# Substitutions in a minibinder against a CopC family protein

Target, a copper resistance CopC family protein from Acetobacteraceae: MRRRLALLGLAATPLALPAAAHSELRRSVPAAGAVLDRAPERIELHFSERVQLTALRLRRADNVEIPLPRRPIRPERTEIIALPPLEPGEYRAEWRIISADGHPVGGVIPFRVAGTRQP

Starting minibinder, 75 residues: GEEEEEEFTYRMYKKIFRNQSREYLQGRTEEFLEMIDPDIAEEFVENLEAVYEEDYADDPDARRFFELVKRRLLQ

Folding the sequences together gives this model.
């Protein structure tokens, strides 16, 4: 046992592992922290594997919730949610999933829609 | 196809049921239940019910867990 600890210089591989017993959000559109010149027409969530999205809520910085369309319940690796027209401002998309291994995971995607003015 | 998607969904919800019923036995159910938006609650429960009826109908602890889930999500 102790000899194997010394072999840990393992660069290991890998792996990616495991650690991940849980699905993870791999990327989003808008990206977290994005500053956008135009209001986005949709949110995209790209996960490491198929997940069950159980909540998606969009809030402005003043905590006003922006209603989103109802979505069918179906495990997906990519979730695409249409947005109503957004005014300039700061927003947070709050998402929750159950991962493929049955664990709840959640997160927040902040983004900002800049006002566009051309003098 | 449709059959493959239904089988995938069933297997995923089987894992959800197993993991969350264990959390229930450890006294940790509130976070799970709070994650489920009301607008999907009925379909979510239907998916869990399929698992319950197939694999857990004779398990008293699973029955208590599933009854709690129904009570909290469908109320």
């Amino acid at each position: 046992m102790r000899r194997r600890l010394a072999l840990l210089g393992l660069a290991a591989t890998p792996l990616a592992l495991p650690a991940a017993a849980h699905s993870e959000l791999r990327r989003s559109v808008p990206a977290a922290g994005a500053v956008l010149d135009r209001a986005p027409e949709r949110i995209e969530l790209h996960f490491s594997e198929r997940v069950q999205l159980t909540a998606l809520r969009l809030r402005r910085a003043d905590n006003v919730e922006i209603p989103l369309p109802r979505r069918p319940i179906r495990p997906e690796r990519t979730e695409i949610i249409a947005l109503p027209p957004l005014e300039p401002g700061e927003y947070r998309a709050e998402w929750r999933i159950i991962s493929a291994d049955g664990h709840p995971v959640g997160g927040v995607i902040p983004f900002r829609v800049a006002g566009t003015r051309q003098p | 196809g449709e059959e493959e998607e239904e089988e995938f969904t069933y297997r995923m919800y089987k894992k959800i049921f197993r993991n969350q019923s264990r959390e229930y036995l450890q006294g940790r159910t509130e976070e799970f239940l709070e994650m489920i938006d009301p607008d999907i609650a009925e379909e979510f429960v239907e998916n869990l019910e399929a698992v319950y009826e197939e694999d857990y109908a004779d398990d008293p602890d699973a029955r208590r867990f599933f009854e709690l889930v129904k009570r909290r999500l469908l109320q």

The site lay across the target's strands and adjoining loops. Binder helix 1 ran from target Arg50 and Pro75 toward Asp101 and Gly102, while helix 2 covered target Arg96, Ile98 and Pro104. The binder's next loop followed the target strand from Thr54 to Arg57, and helix 3 reached target Ile73.

All structures and binding effects described here were computed, not measured.

## F32Y, D37Q and F44L

It seemed from the prediction that the F32Y/D37Q/F44L mutant bound less strongly than the starting design. In the binder's loop, Gln37 kept the backbone hydrogen bond to target Thr54 and gained one to the Leu56 backbone, but lost the salt bridge to Arg57. Binder Leu44 only grazed target Ile73, while Tyr32 added Pro104 to its Ile98 contact. The lost charge pair and smaller side chain at 44 may have outweighed the gains.

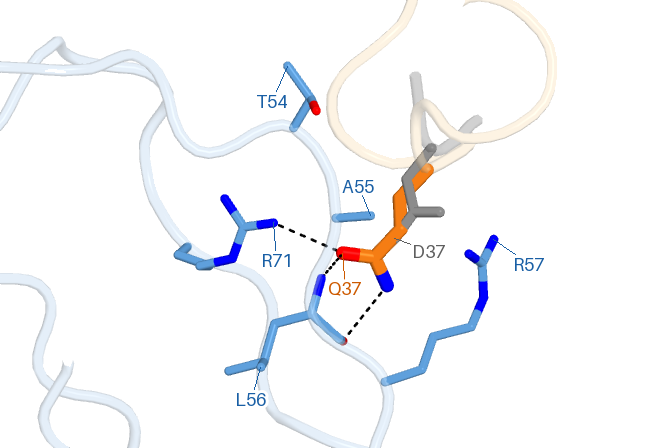
D37Q near target Thr54, Leu56 and Arg57, with the old side chain gray, the new one orange and target residues blue. Here and below, any dashes link polar atoms that lie close in one sampled model; the discussion ignores those that don't recur across predictions.

## M12F

In our computational screen, M12F was predicted to strengthen binding. Met12, in binder helix 1, had rested against target Val51, Pro75 and Ala100. Phe12 held these contacts and also reached Gln52 and Ser99. The broad, rigid ring probably filled this largely nonpolar patch more completely than flexible methionine. This mutant became the running best.

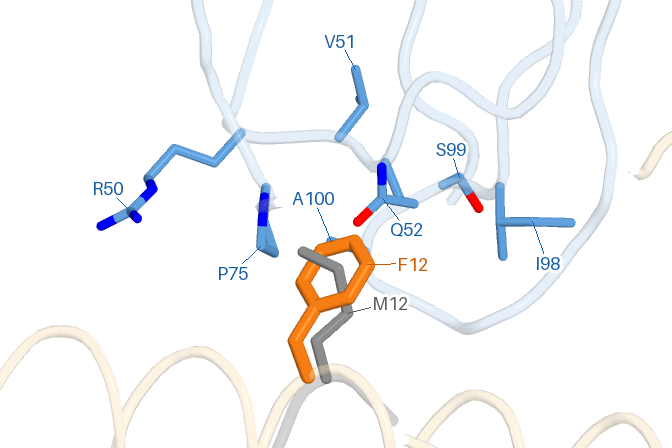
M12F among target Val51, Gln52, Pro75, Ser99 and Ala100.

## K15R, D39Q and E43K

Together, K15R, D39Q and E43K were likely neutral for predicted binding, relative to the running best. Binder Arg15, like the lysine, only skimmed target Ala100 and Asp101. In helix 3, Gln39 lost a backbone hydrogen bond to target Arg70, while Lys43 lay against target Ile73 as the glutamate had. That contact plausibly depended on the side chain's carbon stem more than its charge. None was kept.

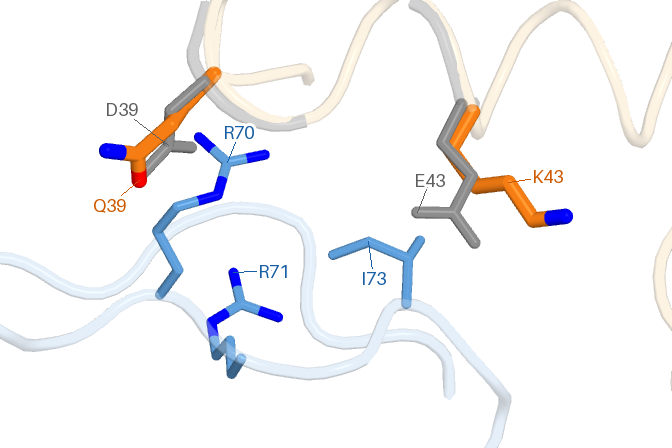
E43K and D39Q near target Arg70, Arg71 and Ile73.

## K15N

The K15N mutant showed essentially unchanged binding in the model. The shorter asparagine in binder helix 1 formed a hydrogen bond to the backbone of target Ala100, where lysine had made only glancing contact. An exposed hydrogen bond may gain little because it replaces bonds to water. The running best kept Lys15.

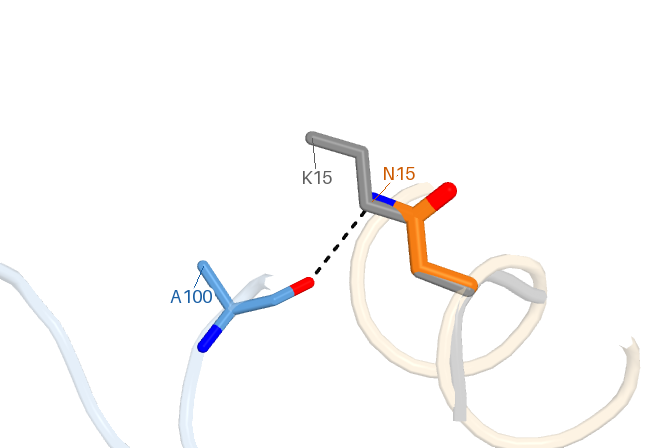
K15N beside target Ala100.

## Q20N

The Q20N mutant seemed, by prediction, to bind less strongly than the running best. Both amides at this position in binder helix 1 hydrogen-bonded to the backbone of target Gly102, so the contacts did not explain the difference. Asparagine is shorter and less favorable in helices, either of which could have mattered. Gln20 stayed.

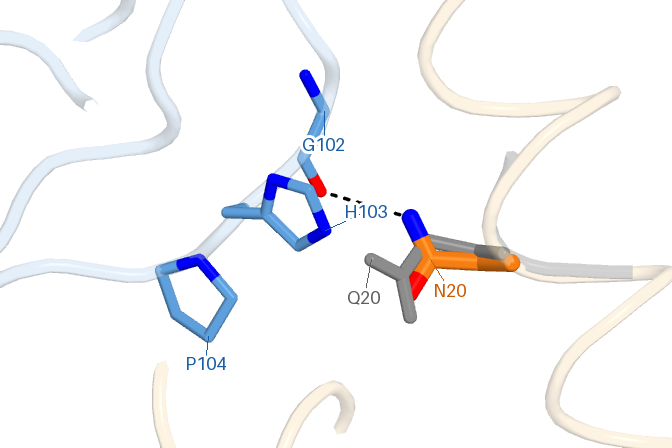
Q20N near target Gly102, His103 and Pro104.

## F8T, F12K and D39E

The combination of F8T, F12K and D39E was predicted to weaken binding greatly, and no reliable bound arrangement emerged. Binder Phe8 had covered target Arg50 and Pro75, and Phe12 had filled the neighboring patch. Removing both rings and bringing a charge to that nonpolar surface was a plausible cause, though D39E, near target Arg70, could not be excluded. The mutant was dropped.

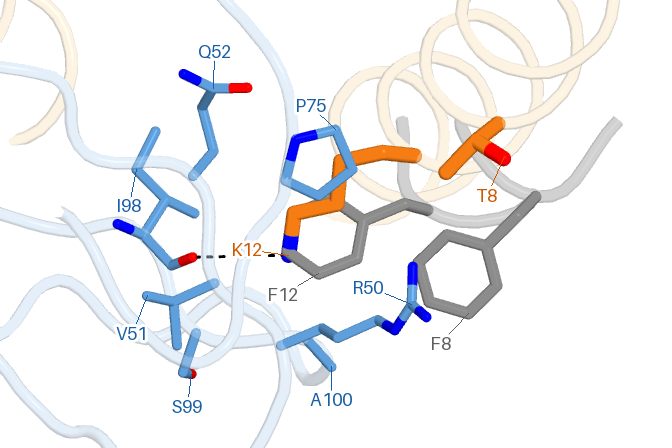
F12K and F8T with target Arg50, Val51, Pro75 and Ala100.

## E31Y, F32V and E43R

E31Y, F32V and E43R together were likely very detrimental to predicted binding, and this mutant could not be placed on the target with confidence. In binder helix 2, Glu31 had touched target Pro104 and Phe32 had covered Ile98. Valine offers less reach and suits helices poorly. Since position 43 had accepted lysine, the helix 2 changes were the likelier culprits. None was retained.

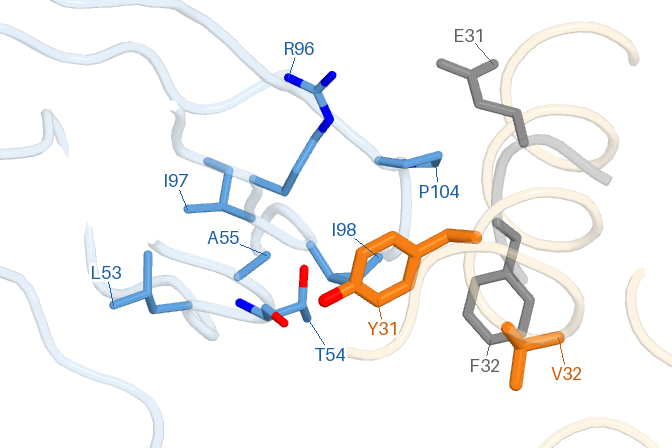
E31Y and F32V, overlaid on the earlier design's pose, near target Arg96, Ile98 and Pro104.

## I40Q

The I40Q mutant showed poorer computed binding and was set aside. Ile40, in binder helix 3, had nestled against target Thr54 and Ile73. Glutamine gave up both for a hydrogen bond to target Arg71, and binder Glu31 lost touch with target Pro104. The polar contact apparently did not repay the lost nonpolar packing.

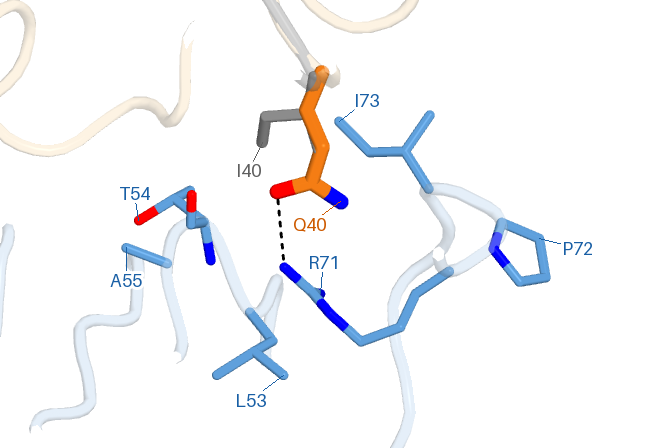
I40Q near target Thr54, Arg71 and Ile73.

## K15N, N19R and M35F

It seemed that the K15N/N19R/M35F mutant bound more strongly in the model than the running best, which it replaced. Binder Asn15 again hydrogen-bonded to the target Ala100 backbone. In helix 1, Arg19 traded asparagine's hydrogen bond to the target Gly102 backbone for a salt bridge with Asp101 and a hydrogen bond to His103, while lying along Gly102 and His103.

In helix 2, Phe35 kept methionine's contacts with target Thr54, Arg96, Pro104 and Val105 and extended to Gly106, whose lack of a side chain may leave room for a ring. K15N alone had been neutral, so the gain probably involved N19R, M35F or both.

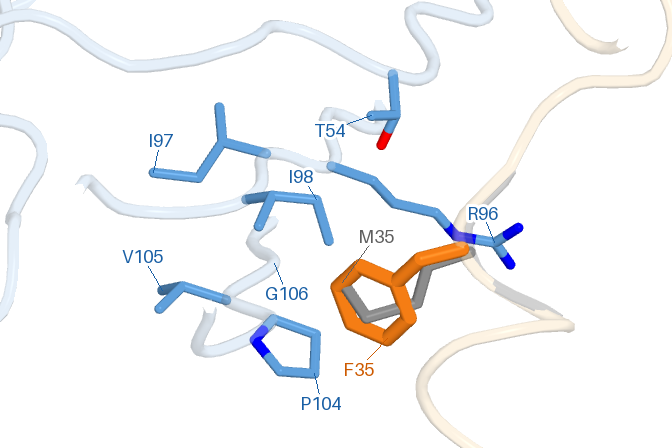
M35F against target Thr54, Arg96, Pro104, Val105 and Gly106.

## E5D, F8Y and I36V

In the screen, E5D, F8Y and I36V together were predicted to weaken binding. Binder Asp5 preserved the salt bridge to target Arg50, and Tyr8 still covered Arg50 and Pro75. Val36, in the binder's loop, kept target Thr54 but lost Ile98. Binder Phe32 also shifted from target Ile98 to Pro104, and Phe35 lost Gly106. Looser packing around Ile98 was a possible cause, and the mutant was not kept.

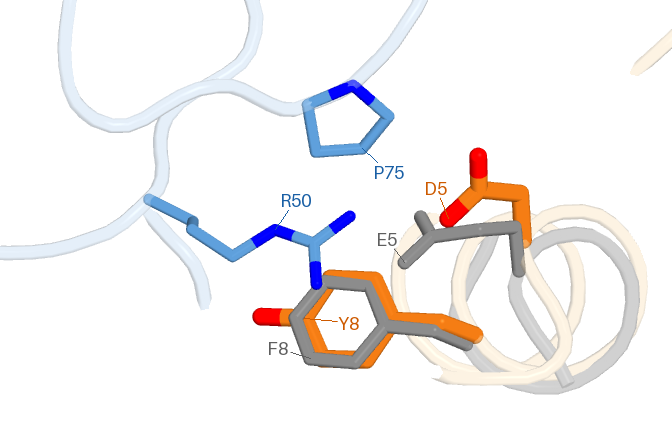
F8Y and E5D beside target Arg50 and Pro75.

## F8Q, F35V and I40L

Relative to the running best, F8Q, F35V and I40L were likely detrimental to predicted binding. Binder Gln8 lost target Pro75 and scarcely met Arg50, Val35 no longer reached target Val105 or Gly106, and Leu40 kept target Thr54 without Ile73. Each substitution gave up packing, so the cost could not be assigned to one. All were discarded.

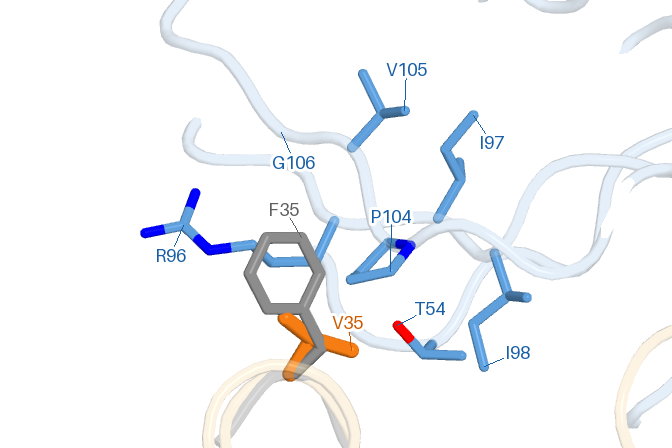
F35V near target Arg96, Pro104, Val105 and Gly106.

## Y13L, E31Q and F32W

The Y13L/E31Q/F32W mutant showed much poorer predicted binding and was dropped. Binder Leu13 lost the tyrosine's hydrogen bond and packing with target Gln52, and Gln31 made no lasting target contact. Trp32 touched both target Ile98 and Pro104, but binder Phe35 lost Pro104, Val105 and its backbone hydrogen bond to Thr54. The bulky indole may have displaced its neighbor, compounding the loss at Gln52.

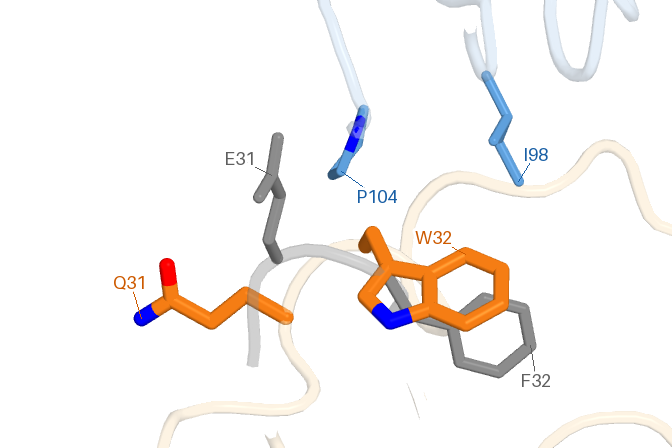
F32W and E31Q near target Ile98 and Pro104.

## I36T

The prediction suggested that the I36T mutant bound less strongly than the running best. Binder Ile36 had spanned target Thr54 and Ile98, whereas the smaller, polar threonine only brushed Thr54 and Arg57. Binder Phe35 lost target Pro104 and its hydrogen bond to Thr54. New salt bridges, from binder Glu31 to target Arg96 and binder Asp37 to target Arg71, apparently did not compensate. Ile36 stayed.

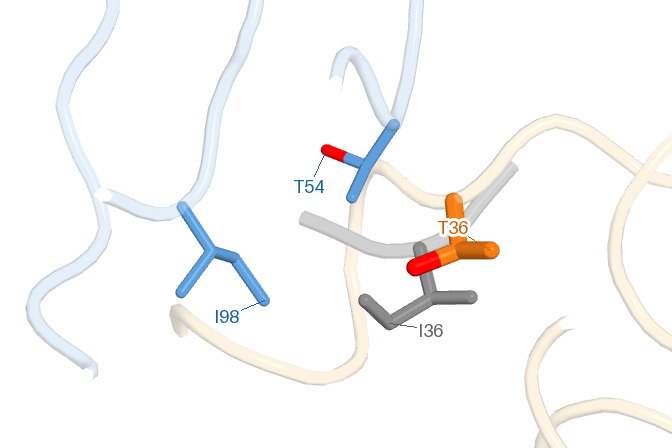
I36T near target Thr54 and Ile98.

## F32S

F32S was predicted in the screen to weaken binding. Serine gave up the ring's contact with target Ile98 and only grazed Pro104, from which binder Glu31 and Phe35 also withdrew. Binder Phe44 gained contact with Ile98, but this did not rescue the mutant. Phe32 probably both covered the target and supported its helix 2 neighbors, and it was retained.

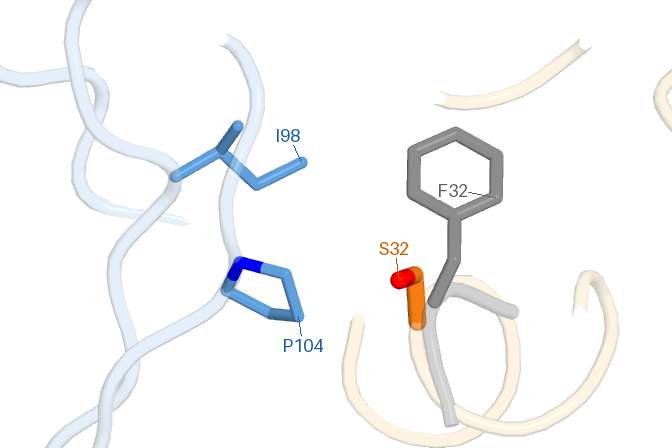
F32S near target Ile98 and Pro104.

## E31D, F35M and D37L

E31D, F35M and D37L were together likely very detrimental to computed binding, relative to the running best. Binder Asp31 fell short of target Pro104, and Met35 lost target Gly106. Leu37 kept the backbone hydrogen bond to target Thr54 but could not form a salt bridge with Arg57. Earlier designs had accommodated Met35, so the lost charge pair or the shortened residue 31 probably contributed. None was kept.

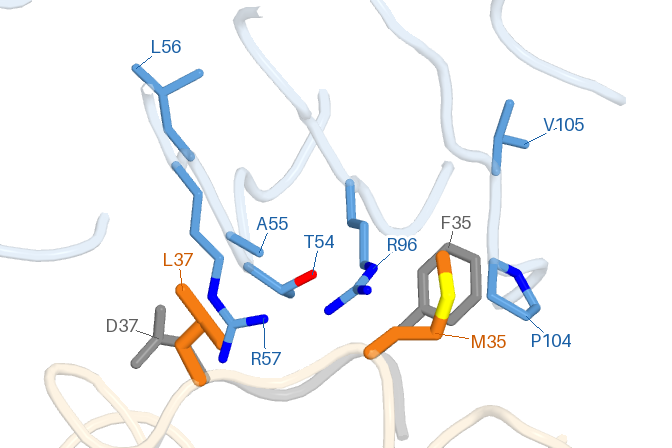
F35M and D37L near target Thr54, Arg57, Arg96 and Pro104.

## N15Q, E43F and F44N

The N15Q/E43F/F44N mutant showed poorer binding in the model and was set aside. Binder Gln15 lost the hydrogen bond to target Ala100, while Phe43 and Asn44 had only faint contact with target Ile73. The backbone pairing with target Thr54 passed from binder Asp37 to Glu42. Position 15 had been tolerant, so this rearrangement around helix 3 was the likelier cause.

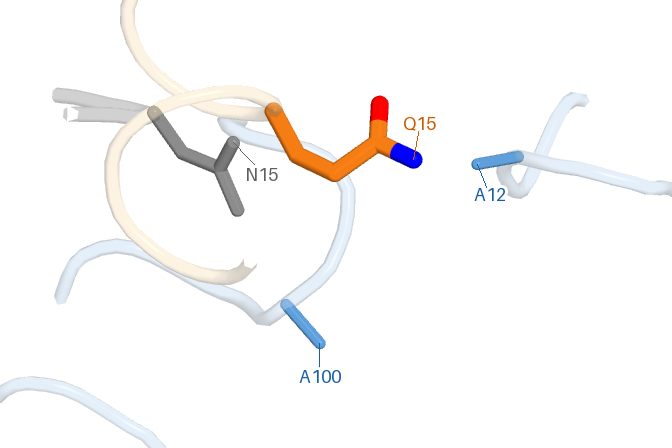
N15Q near target Ala100.

## Y13H

It seemed that the Y13H mutant bound less strongly in the model than the running best. Tyr13, in binder helix 1, had both leaned against target Gln52 and hydrogen-bonded to it. Histidine made only marginal contact, probably because its smaller ring could not match the reach of the tyrosine hydroxyl. Tyr13 stayed.

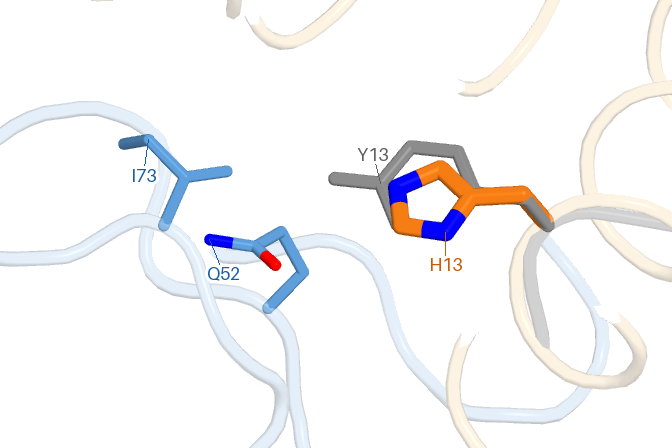
Y13H near target Gln52 and Ile73.

## The overall best design

The overall best carried M12F, K15N, N19R and M35F. It had a confidently modelled interface and was predicted to bind far better than the starting design.

Its sequence: GEEEEEEFTYRFYKNIFRRQSREYLQGRTEEFLEFIDPDIAEEFVENLEAVYEEDYADDPDARRFFELVKRRLLQ

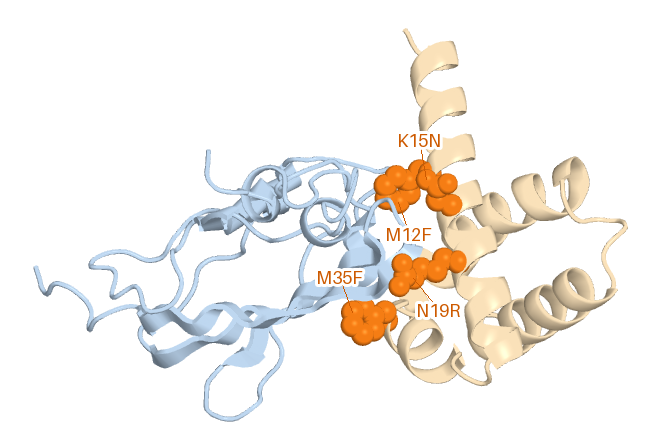
The final complex, with the target pale blue, the binder pale orange and side chains that differ from the start as orange spheres.

## What the predictions favored against this target

The predictions favored well-fitted nonpolar side chains. The clearest single-substitution evidence supported binder Phe12 by target Val51, Pro75 and Ala100, Phe32 over Ile98, Ile36 between Thr54 and Ile98, and Ile40 against Thr54 and Ile73. Binder Phe8 by target Pro75, Phe35 over Pro104 to Gly106, and Phe44 by Ile73 were supported only by combined substitutions.

Among polar contacts, the models preferred the longer Tyr13 and Gln20 on the binder, reaching target Gln52 and the Gly102 backbone. The best design also paired binder Glu5, Arg19 and Asp37 with the opposite charges of target Arg50, Asp101 and Arg57, and joined its loop backbone to target Thr54, though none of these was tested alone. Binder position 15 tolerated several polar side chains.

The predictions argued against small or polar replacements at the packing positions, even when new hydrogen bonds or salt bridges appeared. More tentatively, they disfavored removing the charge at binder position 37, replacing Glu31, or enlarging Phe32.